# Pairing with an Edge Strand: Worked Problems on a FlgD Ig-like Domain

A phenylalanine sits on a strand of this target, its ring open to a partner and its backbone free to pair. What should a binder place around it? The target is a FlgD Ig-like domain-containing protein from the FCB group, and the binder is an 85-residue minibinder. Every structure and every binding outcome here is the output of a structure prediction model; none is measured.

Target sequence: MNQTFFMISDIMEQTHVLLVVYNILGREVVQLVDQVQSPGQHSTIWNARDSRGYSVSSGLNLYRLVTENGFIETRRMILLK
Starting binder sequence: QLLKYPPRIYAFQVMSEPMKEVVREAAKALEKFSHSPVDKEDAKKVLEKLLEKLEKVYEALPDREGNRDTYEKLKKVIEDFIERL

In silico complex, binder last:
Amino acid sequence: MNQTFFMISDIMEQTHVLLVVYNILGREVVQLVDQVQSPGQHSTIWNARDSRGYSVSSGLNLYRLVTENGFIETRRMILLK
Amino acid sequence: QLLKYPPRIYAFQVMSEPMKEVVREAAKALEKFSHSPVDKEDAKKVLEKLLEKLEKVYEALPDREGNRDTYEKLKKVIEDFIERL
Repeated sequence: MNQTFFMISDIMEQTHVLLVVYNILGREVVQLVDQVQSPGQHSTIWNARDSRGYSVSSGLNLYRLVTENGFIETRRMILLK
Repeated sequence: QLLKYPPRIYAFQVMSEPMKEVVREAAKALEKFSHSPVDKEDAKKVLEKLLEKLEKVYEALPDREGNRDTYEKLKKVIEDFIERL
């Protein structure tokens, strides 16, 4: 079954953006964004697979948005199966 | 107080194929309109039609409650964008 998360980011000024999913153990699952982004809205899809393409277990994951100009936000994301 | 707004990020799991399609359409439109010079009135018209489509798709879903979070978040994203045009 394909699980899909849509992530929409709203970037207020040009900056490097890093968007990463971590599991509850703090291990990196996948990097979804690692690039300079212009001001505006950007969309990214996470298919609930890790960087090697293996399905991630249902449950709690974290995502973190980090920008070069100093913004860091970590939020919880519960994967339902 | 700071006059800048921090970056925002919205993440939502989409469990319904009809809703997934609306989210995909909206995400593409928002990305396009935010990165290119656009006629503000044309962009508003497209986004208002997407809001109408979102409402119709959501109301027709068998499991409306299971899709409520996605509906509310996408609606908010679109409405906020229109307000800033």

The phenylalanine is target F6. The binder's first strand runs alongside it: the backbones of binder R8, Y10, F12 and V14 hydrogen-bond with those of target D10, I8, F6 and T4. Binder helix 1 covers F6 and reaches target Q41 to S43, while helix 3 brings R84 to target D10. Each round mutates the reference, the best design so far.

## Round 1: I9→V, K20→G and L30→F

Is it correct to say that this triple variant is predicted to outperform the reference?

Prediction: Incorrect; performance is about on par, and the reference stays.

On the binder's strand, V9 keeps I9's packing on target S9, L19, Y63 and L65. On helix 1, G20 gives up K20's contacts with T4 and F6, while F30 gains packing on I8. Small losses and gains may offset each other, though the round cannot separate them.

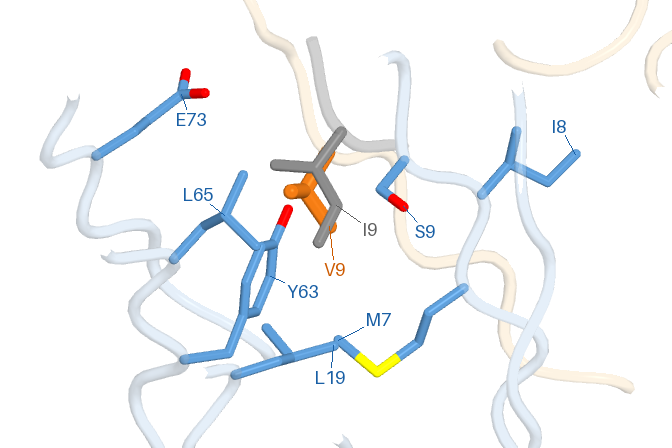
Close-up of I9→V, with the old side chain gray, the new one orange and target residues including S9, L19, Y63 and L65 blue. Dashes in these pictures mark polar contacts in a single prediction; the text follows the consensus of the predictions, so the two can differ.

## Round 2: Q13→L

Is Q13→L likely to make the binder stickier toward the target?

Prediction: Yes, likely stickier, and the variant becomes the new reference.

Position 13 is on the binder's strand. Q13 hydrogen-bonds to target Q3 and to the backbone of L80, and packs on F5 and L80. L13 loses both hydrogen bonds but packs on Q3, F5 and L80. The likely reason is that a greasy side chain suits the greasy F5 and L80 better than a polar one.

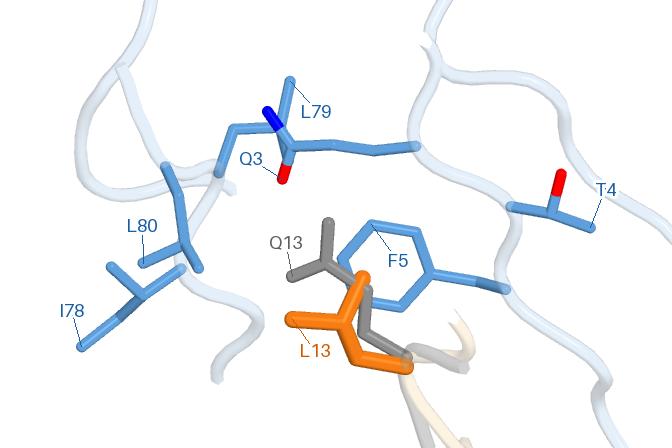
Close-up of Q13→L beside target Q3, F5, L79 and L80.

## Round 3: V23→I, R24→T and E31→D

My supervisor asked me to check this one: is the triple variant predicted to be a better binder than the reference?

Prediction: No, it's a poorer binder, and the reference stays.

All three positions are on helix 1. In the reference, V23 and R24 pack on target F6, and E31 packs on Q41 and hydrogen-bonds to S43. The model does not place the variant reliably, so its new contacts cannot be read. D31 keeps the charge on a shorter side chain, which may reach S43 less well, but the three mutations share the result.

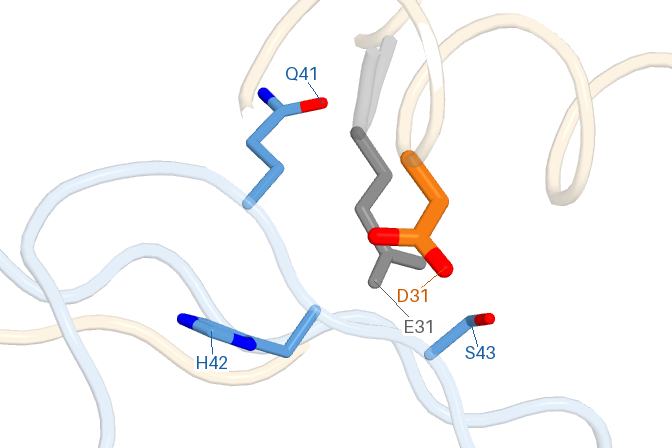
Close-up of E31→D near target Q41, H42 and S43.

## Round 4: R84→M

Does R84→M reduce predicted binding to the target?

Prediction: Yes, it reduces it, and the reference stays.

R84, on helix 3, forms a salt bridge with target D10. Methionine has no charge to offer that aspartate, and this alone may explain the loss. The variant's own pose is too uncertain to show what M84 touches.

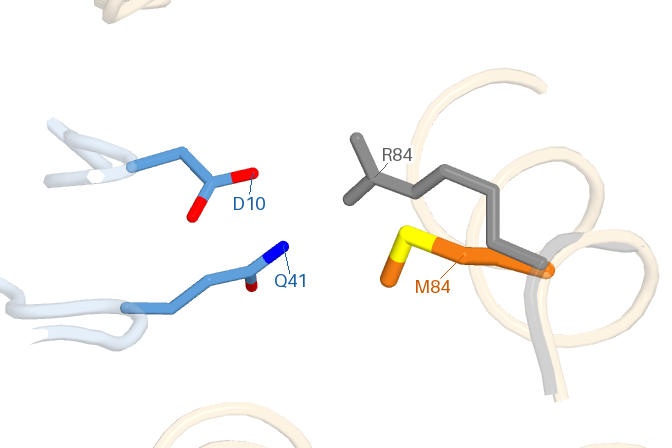
Close-up of R84→M near target D10 and Q41.

## Round 5: A11→V, F12→W and R24→M

I hope you don't mind my asking, but does this combination reduce how well the binder is predicted to hold onto the target?

Prediction: Yes, the hold is reduced, and the reference stays.

V11 still packs on target M7 and Y63 but loses the backbone hydrogen bond to Y63. W12 keeps F12's strand pairing with F6 and its packing on F6 and I8. M24 keeps F6 and adds I45. Elsewhere, I9 loses L19 and A27 loses I8. These modest changes do not clearly explain the result, and no single mutation can be blamed.

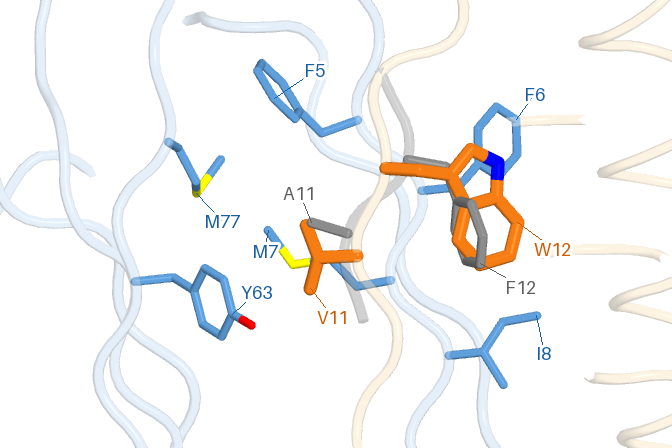
Close-up of F12→W and A11→V against target F5, F6, M7, I8 and Y63.

## Round 6: L13→Y

Does L13→Y show enhanced predicted affinity over the reference?

Prediction: No, diminished, and the reference stays.

L13 packs on target Q3, F5 and L80. The model finds no dependable pose for Y13, so its contacts are unknown. Tyrosine is also largely hydrophobic, so size may be the problem: its ring is bulkier than the leucine this spot already accommodates.

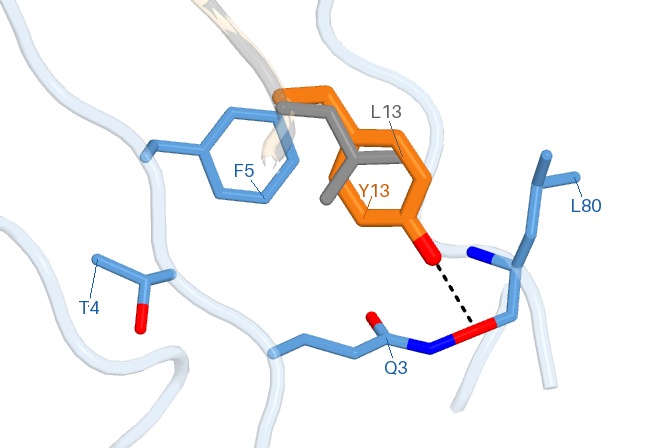
Close-up of L13→Y beside target Q3, T4, F5 and L80.

## Round 7: I9→E, A11→Q and V14→G

Is it correct to say that this variant is predicted to outperform the reference?

Prediction: Incorrect; it underperforms by a wide margin, and the reference stays.

All three positions lie on the pairing strand. I9 packs on hydrophobic residues including target L19 and L65, A11 packs on M7 and Y63, and V14 pairs with the backbone of T4. The variant's pose is unreliable. A charged E9 probably suits that greasy patch poorly, though Q11 and the flexible G14 may contribute as well.

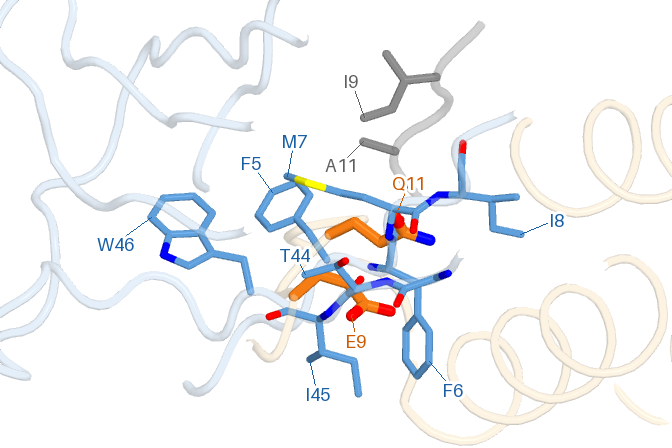
Close-up of I9→E and A11→Q, the variant laid onto the earlier design's pose, near target F5, F6, M7 and I8.

## Round 8: R8→E, A11→N and L13→Y

Is this triple mutation likely to make the binder stickier toward the target?

Prediction: No, likely far less sticky, and the reference stays.

R8 pairs with the backbone of target D10. E8 brings a negative charge close to that negative residue, a plausible source of repulsion. L13→Y already lowers predicted binding alone, and A11→N also changes a residue that packs on M7 and Y63. With no trustworthy pose, their shares stay unknown.

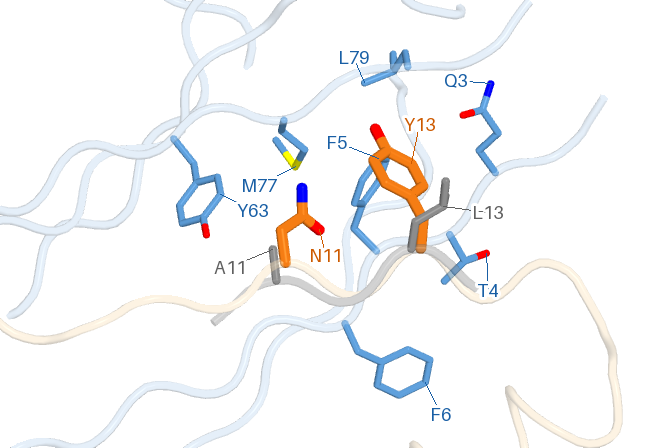
Close-up of L13→Y and A11→N, the variant laid onto the earlier design's pose, near target Q3, F5, F6 and Y63.

## Round 9: P7→Y, A11→D and M15→D

Could you help me check another for my supervisor: is this variant predicted to be a better binder than the reference?

Prediction: Yes, it's the better binder by a wide margin, and it becomes the new reference.

In the loop before the strand, P7 touches only target F71; Y7 packs on I11, N69 and F71 and hydrogen-bonds to N69. On the strand, D11 hydrogen-bonds to Y63 and forms a salt bridge with R75. D15 keeps M1 and adds Q3. Meanwhile I9 shifts from S9, L19 and Y63 toward M7, F71 and E73. The new polar and charged pairings may drive the gain, but the mutations are not tested apart.

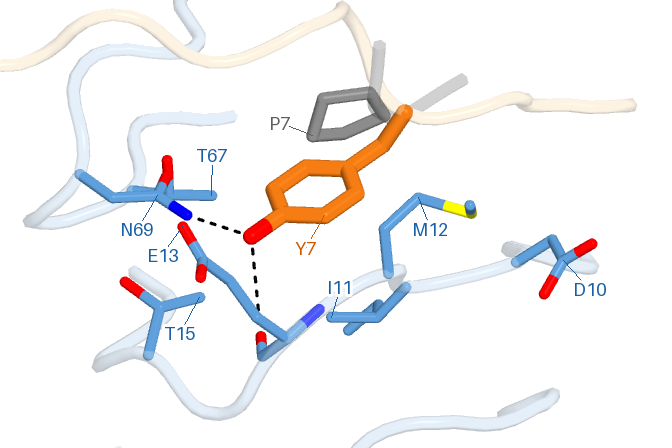
Close-up of P7→Y near target I11, M12, T15, T67 and N69.

## Round 10: P6→R, A27→L and D39→N

Does this combination reduce predicted binding to the target?

Prediction: No, it increases it, and the variant becomes the new reference.

P6, in the loop, has no steady contact in the reference; R6 packs on target M12 and forms a salt bridge with E13. On helix 1, A27 packs only on I8, whereas the larger L27 reaches F6, I8 and S43. Position 39 touches nothing steadily before or after. Added charge pairing and greasy surface are both plausible reasons, and the round does not separate them.

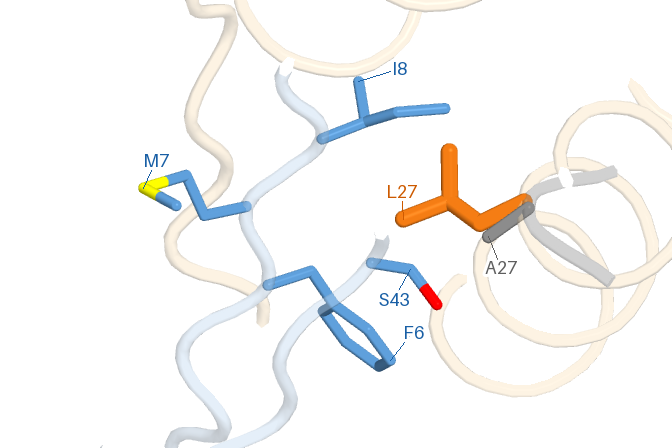
Close-up of A27→L against target F6, M7, I8 and S43.

## Round 11: L3→A, Y7→E and I9→L

I hope this isn't a bother, but do these mutations reduce how well the binder is predicted to hold on?

Prediction: Yes, the hold is greatly reduced, and the reference stays.

E7 keeps target I11 and F71 and hydrogen-bonds to the backbone of M12, but loses Y7's contacts with T15 and T67 and its hydrogen bond to N69. L9 gives up L65 and F71 for S9 and Y63. A3 loses a faint touch on N69 and F71. Losing the aromatic ring at position 7 may matter, but the blame is shared.

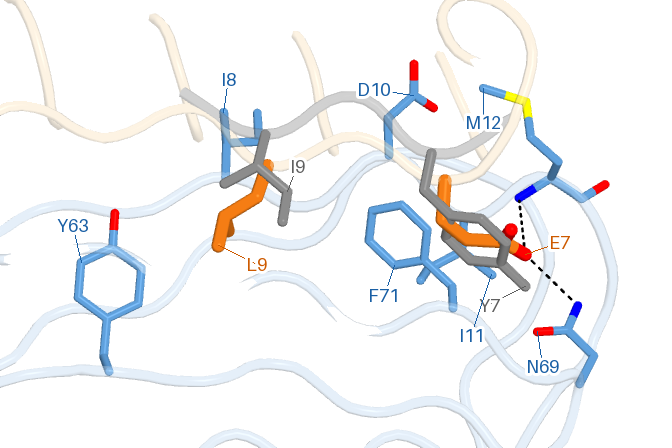
Close-up of I9→L and Y7→E near target I11, M12, Y63, N69 and F71.

## Round 12: L3→M, R6→P and R84→D

Does this variant show enhanced predicted affinity over the reference?

Prediction: No, diminished, and the reference stays.

P6 loses the salt bridge with target E13 and most of the contact with M12. D84 loses the salt bridge with D10, and two negative charges there would be expected to repel. M3 has no steady contact. Lost charge pairing is the likely theme, though the share of each mutation is unclear.

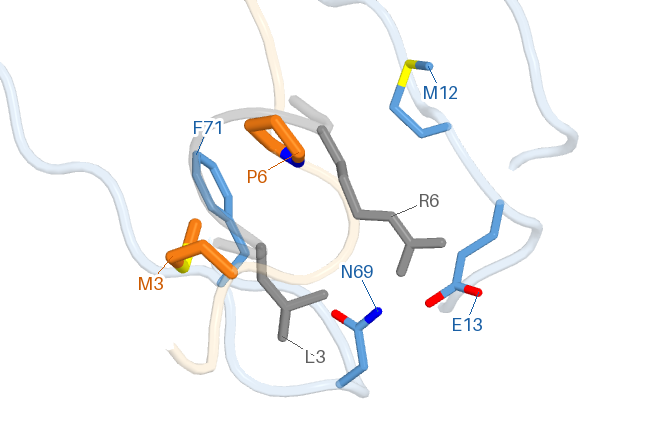
Close-up of R6→P and L3→M near target M12, E13, N69 and F71.

## Round 13: H35→N

Is it correct to say that H35→N is predicted to outperform the reference?

Prediction: Incorrect; it underperforms, and the reference stays.

H35, on helix 1, hydrogen-bonds to the backbone of target P39 and packs on G40, Q41 and H42. N35 loses that hydrogen bond and only grazes P39, G40 and Q41. Asparagine is smaller and has no ring, so it probably fills this spot less well.

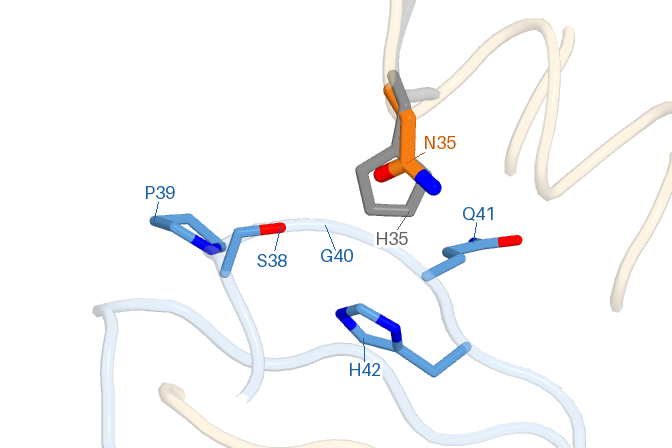
Close-up of H35→N beside target S38, P39, G40, Q41 and H42.

## Round 14: Q1→N, I9→V and S36→E

Is this variant likely to be stickier toward the target?

Prediction: No, likely far less sticky, and the reference stays.

Positions 1 and 36 have no steady contact before or after. I9 packs on target M7, L65, F71, E73 and R75, whereas the smaller V9 keeps F71, adds Y63 and loses the rest of that packing. Its backbone hydrogen bond to R75 survives. Reduced greasy contact is the likeliest reason, though the grouping leaves some doubt.

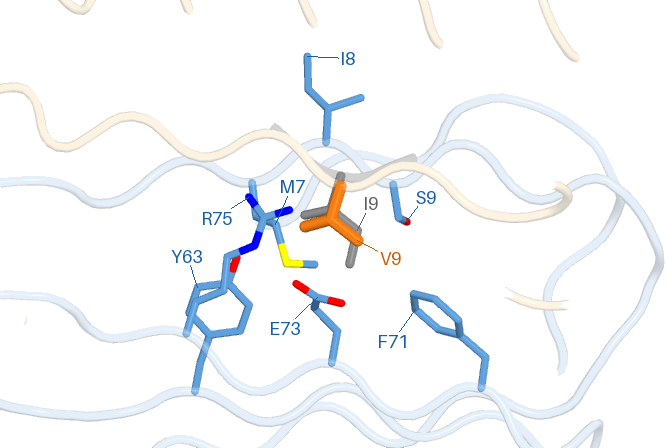
Close-up of I9→V near target M7, Y63, F71, E73 and R75.

## Round 15: K4→S, R24→K and H35→N

One more for my supervisor, if you would: is this variant predicted to be a better binder than the reference?

Prediction: No, it's a far poorer binder, and the reference stays.

N35 again loses the hydrogen bond to the backbone of target P39 and now just brushes Q41. K24 packs on F6, a small gain, and S4 touches F71 as faintly as K4 does. The loss at position 35 probably contributes, but the contacts do not show why the drop is larger than for H35→N alone.

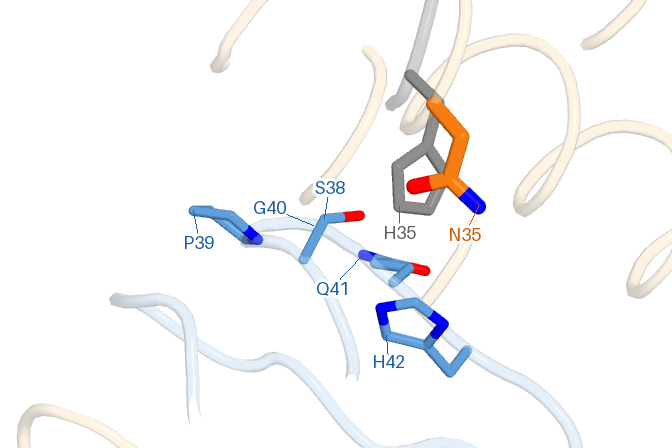
Close-up of H35→N, made alongside K4→S and R24→K, near target P39, G40, Q41 and H42.

## Round 16: I9→V

Does I9→V reduce predicted binding to the target?

Prediction: Yes, it reduces it greatly, and the reference stays.

V9 loses I9's packing on target M7, L65 and R75, keeps F71 and E73, and adds Y63. Nearby, D11 loses F5 and L13 loses L79. Valine is slightly smaller, which may leave this greasy contact underfilled. In Round 1 the same mutation, in a different background and with two companions, comes out about level, so its cost seems to depend on its surroundings.

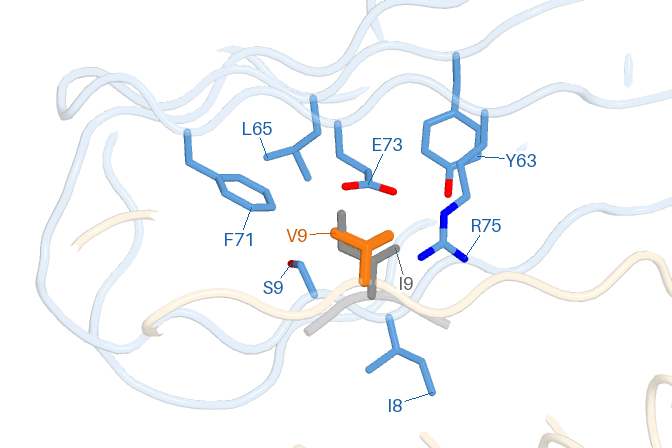
Close-up of I9→V on its own, near target Y63, L65, F71, E73 and R75.

## The best design

The variant from Round 10 remains the reference and is the overall best, predicted to bind far better than the starting design.

Final binder sequence: QLLKYRYRIYDFLVDSEPMKEVVREALKALEKFSHSPVNKEDAKKVLEKLLEKLEKVYEALPDREGNRDTYEKLKKVIEDFIERL

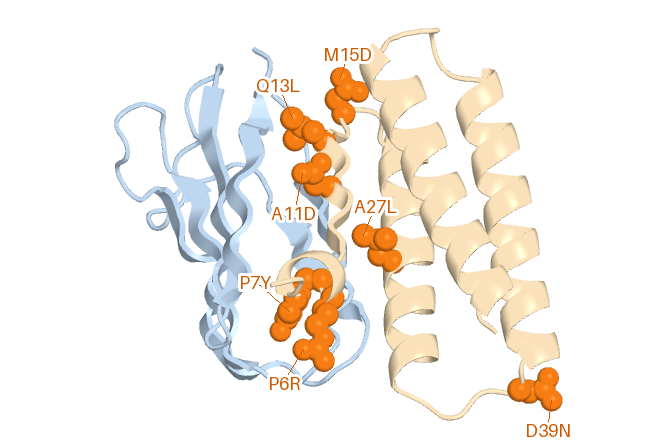
The whole final complex, with the target pale blue, the binder pale orange and the side chains that differ from the start shown as orange spheres.

## What this target wants from a binder

The predictions favor a binder strand that pairs with target T4 to D10, with side chains matched to each neighbor. Position 13 wants leucine: both glutamine and tyrosine fare worse there in single-mutation tests. Position 9 wants isoleucine in the final background, where valine alone is costly; leucine and glutamate appear only in losing groups.

Charge matters around the edges. Position 84 favors arginine facing D10, since methionine alone weakens predicted binding. Arginine at 6, facing E13, and aspartate at 11, facing R75, look favorable, but both arrive in groups. So does tyrosine at 7, which reaches N69.

On helix 1, position 35 favors histidine over asparagine against P39 to H42. Leucine at 27 seems to suit F6 and I8, with the same doubt about grouping. The predictions advise against shrinking the greasy contact at 9, adding bulk at 13, or placing negative charge near D10.